A helical minibinder against an actinomycete ferredoxin subunit

The binder covered a patch of strands and loops where aliphatic and aromatic side chains lay among charged ones. This surface belonged to a nitrite reductase/ring-hydroxylating ferredoxin subunit from Actinomycetes, or possibly one domain of it.

The target sequence was: MSARIDLGAVEEFEEGVLQVRQVSSRQIGVARWQGKFYALRNICPHQSAPLCAGRLLSGVREGDEVGTIESDDGAPVVTCPWHGWEFHLDSGESLWDPRYRVRAYAVAVENGRVMLEMRR

The 88-residue binder started as: GLNISFEERPNNPPKPEDLAKVIVDQIKDRVKREYRKIEDPEKRDDYLRLLMVRIYSEIRKQSSYSVEYINDLMFPIKMRIRDELANQ

Predicted complex (target, then binder):
Amino acid sequence: MSARIDLGAVEEFEEGVLQVRQVSSRQIGVARWQGKFYALRNICPHQSAPLCAGRLLSGVREGDEVGTIESDDGAPVVTCPWHGWEFHLDSGESLWDPRYRVRAYAVAVENGRVMLEMRR
Amino acid sequence: GLNISFEERPNNPPKPEDLAKVIVDQIKDRVKREYRKIEDPEKRDDYLRLLMVRIYSEIRKQSSYSVEYINDLMFPIKMRIRDELANQ
């Protein structure tokens, strides 16, 4: 069974800012990026860095031609403050090494409130 | 990809600074050419972000070194690349 936790009003969350909320025994970083909400656990799986002290950035990917670079505003990442590893906000997967990921949570907006879905 | 090559020494890995020099020396001319073709500073930053991902991936594929060692290696690699791009 999933629990739904009220993280606050939509207006509490500034665009492009990662804000930490205490949910039960866990710290959850909540991000608003281009009007969409994301939630990640505030622990980098690499060396337990406080991931949500990092920066939010657009994703990057190799373009269709070898050596070209494309940014992707629809695929935002957070950079870990210690070693610069990047994690996708939607999946928690590391851009650097797909064997590592941070726990990501489903988030929805209901009646102007940001609701976290958390498994027991 | 990047065509990085080095001799692995699993029982006595080199100091990260020393291996970083070997790796950067192999790619620095290519990196300089590609980086300097990019006019937009934000896209230059995107280039460097993806370059770090590619370098990490190549080292992981070519060696049995631990993730911890490779991460210690990535910092001096990054600094040397920044130094190369700041020159001329």

All structures were computed, and each effect came from comparing predicted interfaces, with nothing measured. A script made each variant from the running best, initially the starting design.

The predicted effect of L50T on target engagement was a large reduction, with no reliable placement of the binder. In the binder's second helix, L50 had rested against target R61, E62 and I69. Threonine is shorter and more polar, and probably could not supply the same nonpolar cover.

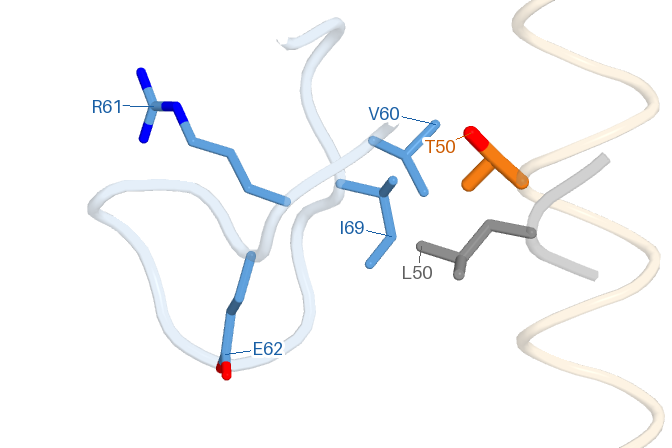
L50T is shown near target V60, R61, E62 and I69, with the old side chain gray, the new one orange and target residues blue. Here and below, any dashes link polar atoms that lie close in one sampled model; the text counts only contacts that most of the models share.

Grafting R49F/E68D onto the running best greatly loosened its predicted grip and left the binding mode uncertain. Binder R49, in the second helix, had lain against target L57, V60 and E86, hydrogen-bonded to the S58 backbone and formed a salt bridge with E86. Phenylalanine can make neither polar link. Binder E68, in the third helix, had no steady contact, so R49F was the likelier cause.

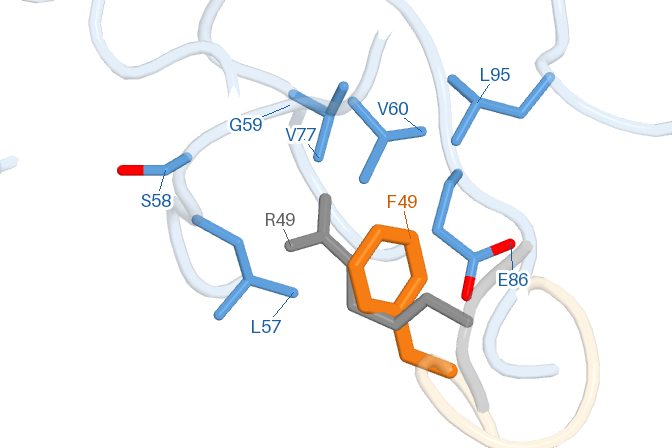
R49F is shown with target L57, S58, V60 and E86.

The short version for V53I/N71L was better predicted binding, and it became the running best. In the second helix, I53 met target L95 and W96 as valine had, with one more carbon to bury. In the third, L71 gave up asparagine's hydrogen bond to target W85, kept contact with H46 and W85, and reached W96. Added nonpolar burial may have helped, though neither swap was tested alone.

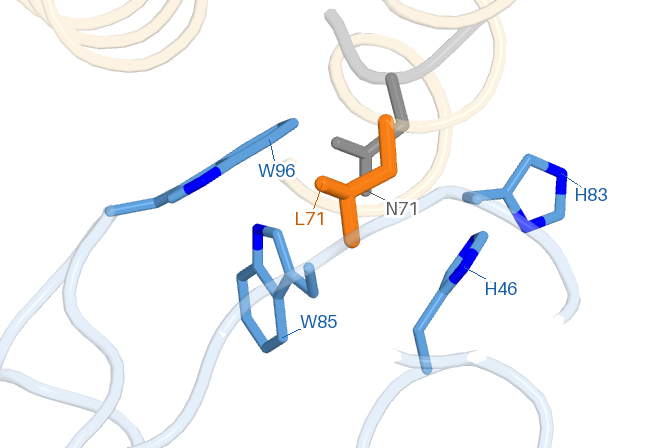
N71L is shown with target H46, H83, W85 and W96.

Carrying R49T/R54Y/L71E, the binder was severely impaired in predicted binding and could not be placed with confidence. Threonine lacked the reach and charge that tied binder R49 to target S58 and E86, while glutamate put a charge where L71 had met two target tryptophans. Binder R54, in the second helix, had only grazed target E62. The blame could not be apportioned.

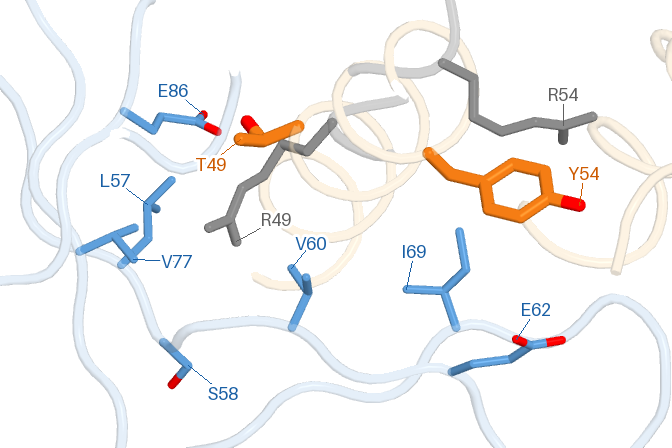
R49T/R54Y is shown with target L57, S58, V60, E62 and E86.

With D46L, predicted engagement was comparable to the running best, and the swap was not kept. Binder D46, in the second helix, touched target V60 and I69, and leucine added E70 and S71. The wider contact brought no evident benefit.

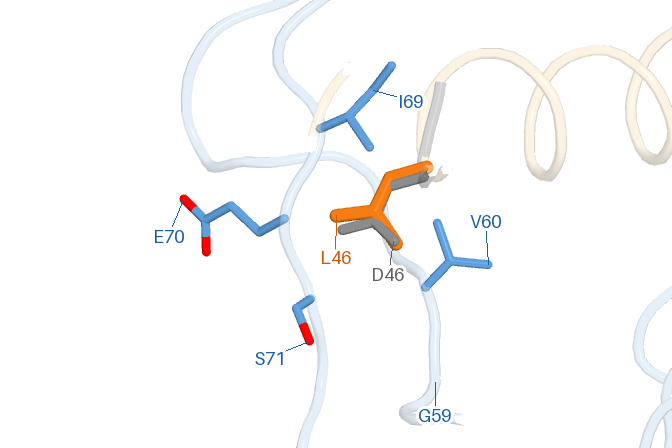
D46L is shown with target V60, I69, E70 and S71.

Adding I38M/D46Q/Y56N greatly weakened the modelled grip, and no dependable complex emerged. Binder I38, in a loop, had merely brushed target I69, and position 46 had already tolerated leucine. Suspicion therefore fell on Y56 in the second helix, which had lain against target W96 and D97 and hydrogen-bonded to D97. Asparagine offers neither its ring nor its reach.

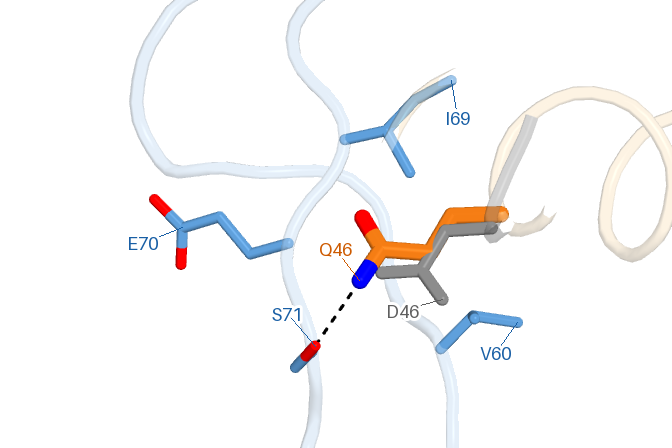
D46Q is shown with target V60, I69, E70 and S71.

For Y47V/L71N/K78Q, the forecast was better binding, and this variant became the running best. In the second helix, V47 kept tyrosine's contact with target I69. The restored N71 hydrogen-bonded to target H46 and W85, while position 78, in the third helix, still had no steady partner. Binder Y35 also gained contact with target G67, and Y56 with W85. Since improved variants had now carried both leucine and asparagine at 71, neither could be declared superior.

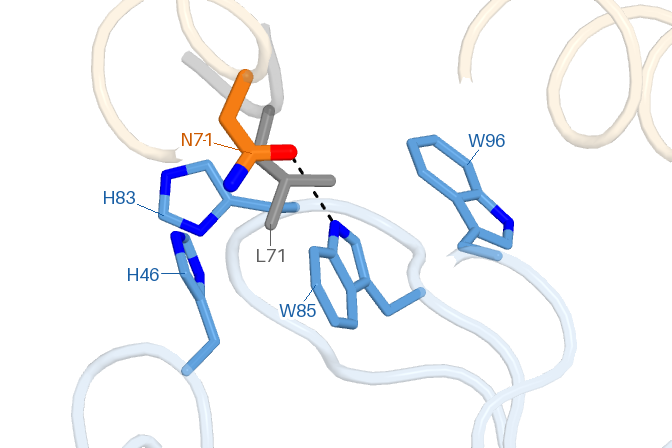
L71N is shown with target H46, H83, W85 and W96.

Bearing R49L, the binder was much poorer in predicted binding, with no trustworthy placement. This swap isolated position 49. Leucine might still have covered target L57 and V60, but could not bond to the S58 backbone or pair with E86. Nonpolar bulk alone was apparently insufficient, in keeping with the earlier phenylalanine and threonine variants.

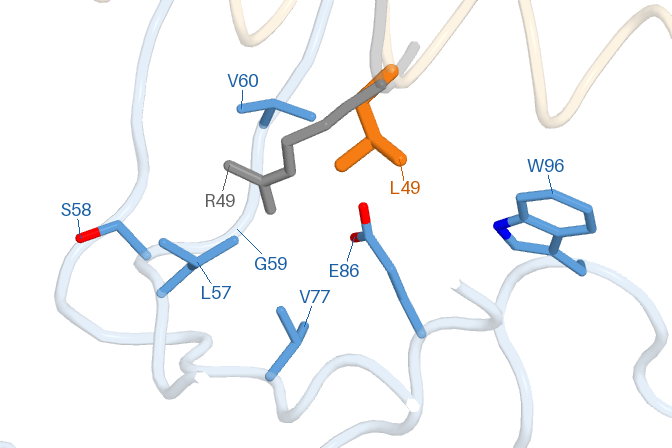
R49L, laid onto the earlier design's pose, is shown with target L57, S58, V60 and E86.

The computed effect of L50V/R54H/E68D was reduced engagement. Binder L50 had touched target E62, whereas valine met V60 and I69 instead. H54 replaced arginine's salt bridge to E62 with a hydrogen bond, and position 68 traded a glancing contact with target Q47 for one with H46. A weaker hold around E62 was a plausible cause.

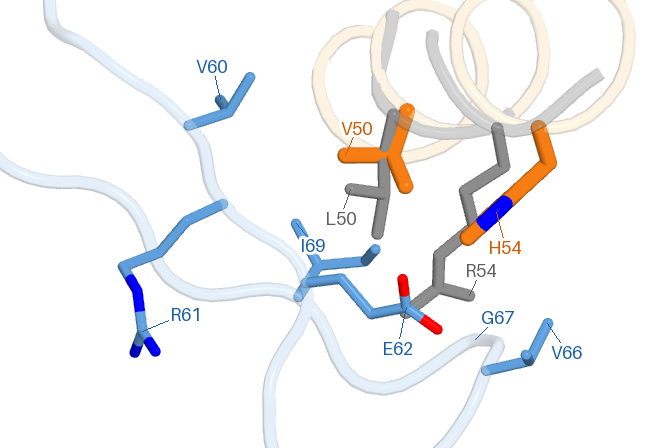
L50V/R54H is shown with target V60, R61, E62 and I69.

Grafting on Y35H/E68F sharply loosened the predicted grip. In the binder's first helix, Y35 had rested on target G67, where the absence of a side chain lets a ring approach the backbone. The smaller histidine made no steady contact. F68 settled against target Q47, but that either failed to compensate or was itself part of the problem.

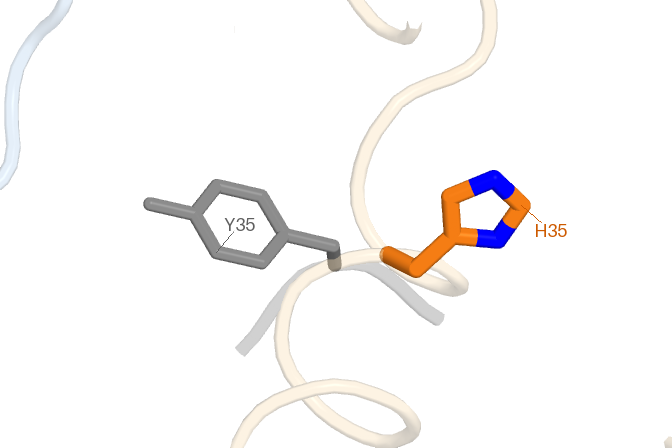
Y35H is shown with the old binder laid onto the new pose and no target residue close enough to draw.

In short, E34K was predicted to improve binding, and it became the running best. At this first-helix position, lysine kept glutamate's contact with target V66 and added a salt bridge to E62. Binder Y35 gained a hydrogen bond to E62, while I38 and K43 closed onto target I69. Reversing the charge near an acidic residue seemed to seat this whole side of the binder.

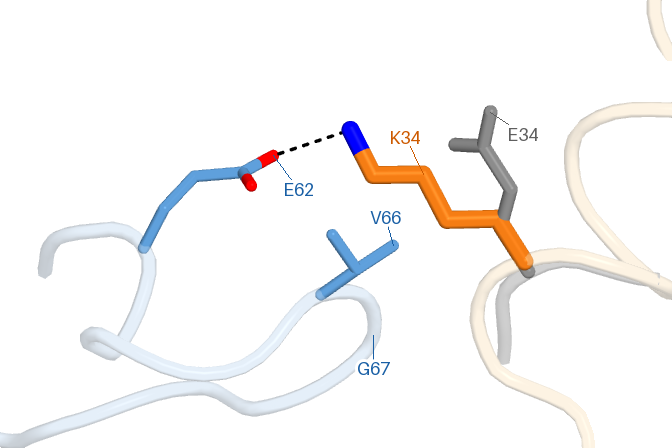
E34K is shown with target E62, V66 and G67.

Carrying K34E/V47Y/I53R, the binder was heavily impaired in predicted binding. Position 34 lost target E62 and V66, and binder Y35 and I38 lost their contacts too, although Y47 still touched target I69. R53 hydrogen-bonded to the target's V60 backbone but brought a charge beside nonpolar L95 and W96. That bond and a new salt bridge from binder D45 to target R55 did not offset the losses.

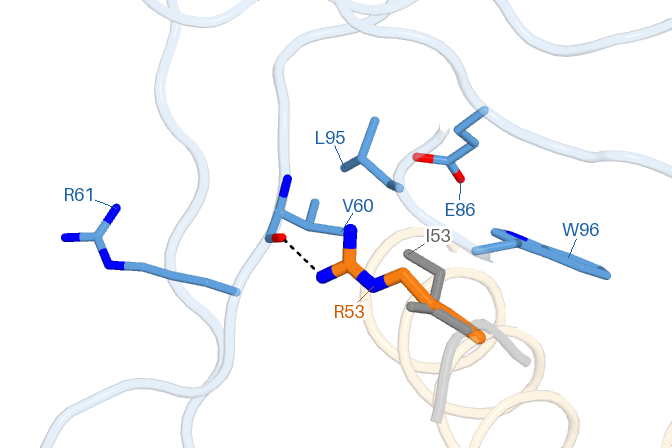
I53R is shown with target V60, R61, L95 and W96.

Under K43V/D46F/R49A, predicted engagement fell steeply and the binder's position became uncertain. The first two swaps altered second-helix residues that had touched target I69. Alanine removed binder R49's links to target S58 and E86, which, judging by R49L, could have been enough by itself.

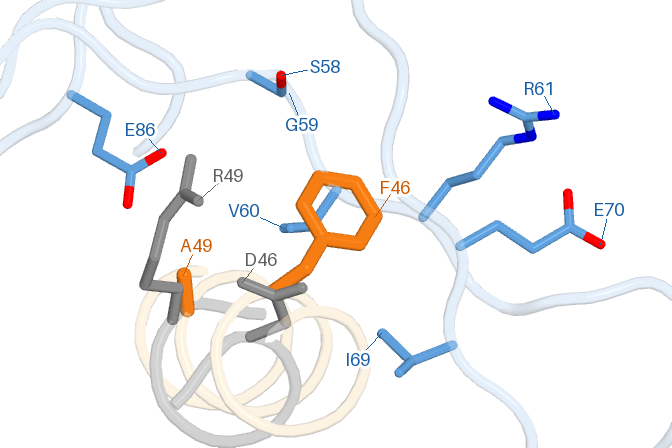
R49A/D46F, laid onto the earlier design's pose, is shown with target S58, V60, I69 and E86.

Grafting D46L onto the current running best left its predicted grip about the same, and it was not kept. Leucine again added target E70 and S71 to V60 and I69, while binder Y35 lost its hydrogen bond to target E62. Position 46 seemed indifferent between these two residues.

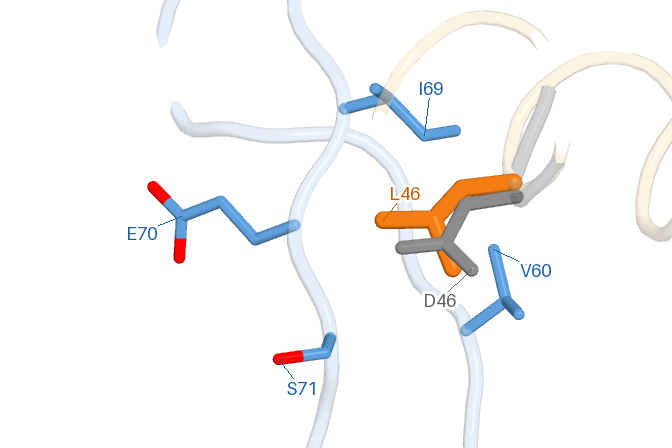
D46L is shown with target V60, I69, E70 and S71.

The short version for K34V/Y35Q was much worse expected binding. Neither new side chain touched the target steadily, so the binder's bonds from these positions to E62 and its contacts with V66 and G67 disappeared. Binder I38, D46 and V47 also left target I69, suggesting that the first-helix pair had steadied nearby contacts.

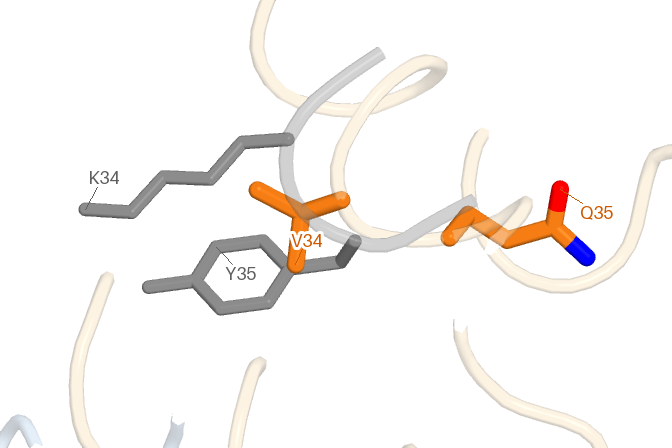
Y35Q/K34V is shown with the old binder laid onto the new pose and no target residue close enough to draw.

With R49H/R60K, the binder was far weaker in predicted binding and lacked a credible placement. Histidine is shorter than arginine and mostly neutral, a poor substitute beside target S58 and E86. Binder R60, in the second helix, had formed a salt bridge with target D97 despite the like charge of nearby R99. Lysine preserved the charge, and its own effect remained unknown.

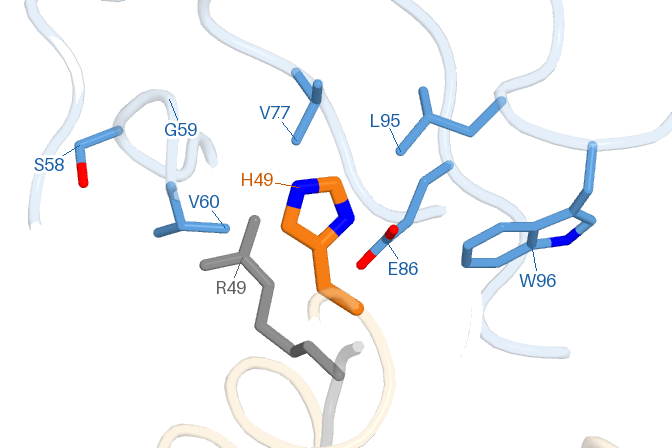
R49H is shown with target S58, V60, E86 and L95.

The predicted effect of M52S was improved engagement, and it became the running best. In the second helix, serine still touched target W96, as methionine had, and binder V67 in the third helix gained contact with target H46. The smaller residue may have allowed closer seating, but the contacts did not settle the reason.

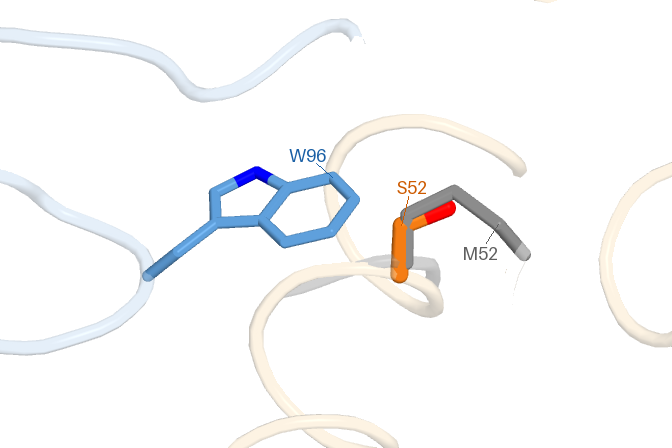
M52S is shown with target W96.

Introducing I38M/N71E greatly loosened the modelled grip. Binder M38 added target T68 to I69. E71 kept hydrogen bonds to target H46 and W85 and added one to Q47, but no longer lay snugly against the first two. Binder V67 lost target H46 and Y100, and Y35 lost its bond to E62. A charge may be costly among these rings, though glutamate was never tested alone.

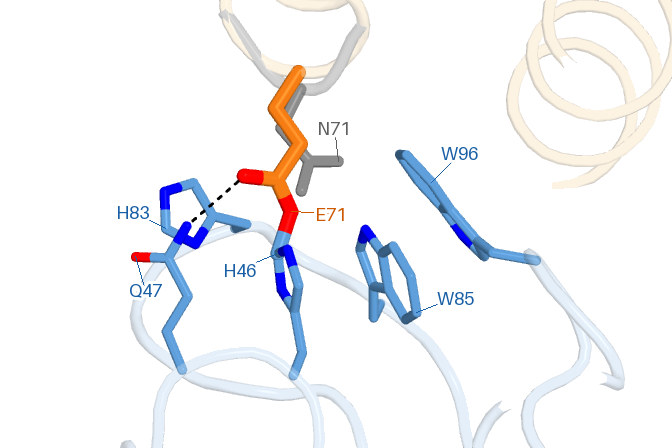
N71E is shown with target H46, Q47, H83 and W85.

For K43F, the prediction was worse binding. Phenylalanine touched target I69 just as the binder's lysine had, gaining no partner, while binder V67 lost target H46. The local contacts did not explain the decline.

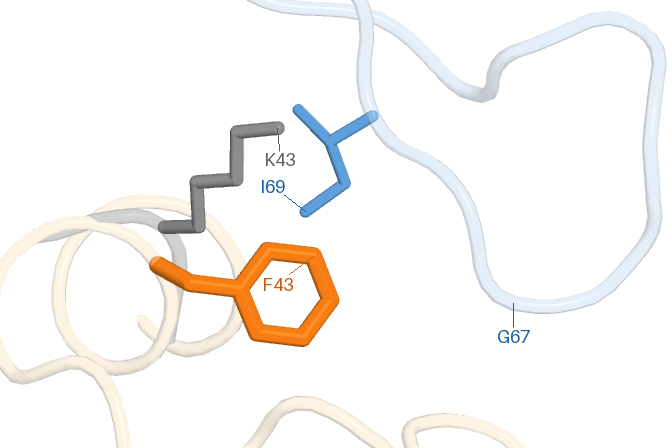
K43F is shown with target G67 and I69.

The best design overall carried E34K/Y47V/M52S/V53I/K78Q, with position 71 back at asparagine. It had a confidently modelled interface and was predicted to bind far better than the start.

Its sequence was: GLNISFEERPNNPPKPEDLAKVIVDQIKDRVKRKYRKIEDPEKRDDVLRLLSIRIYSEIRKQSSYSVEYINDLMFPIQMRIRDELANQ

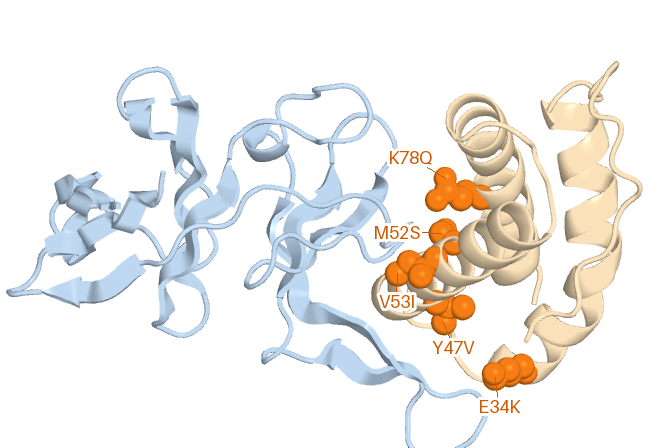
The whole final complex is shown with the target pale blue, the binder pale orange and side chains that differ from the start as orange spheres.

The predictions most clearly favored arginine at binder position 49, spanning the target's S58 backbone and E86. Around target E62, they favored lysine at 34 and leucine at 50, with Y35 and R54 supported by combined swaps. Near target L95 and W96, they favored small serine at 52 and accommodated nonpolar isoleucine at 53. Binder Y56 and R60 held target D97, while V67, M74 and an uncharged residue at 71 covered the aromatic patch, although none of these was tested singly. Aspartate and leucine served about equally at 46.

The predictions argued against replacing R49, shortening L50, removing the K34 and Y35 pair or placing phenylalanine at 43, and less certainly against arginine at 53 or glutamate at 71. They favored side chains matched to their neighbors in charge and size, since extra contacts alone did not reliably help.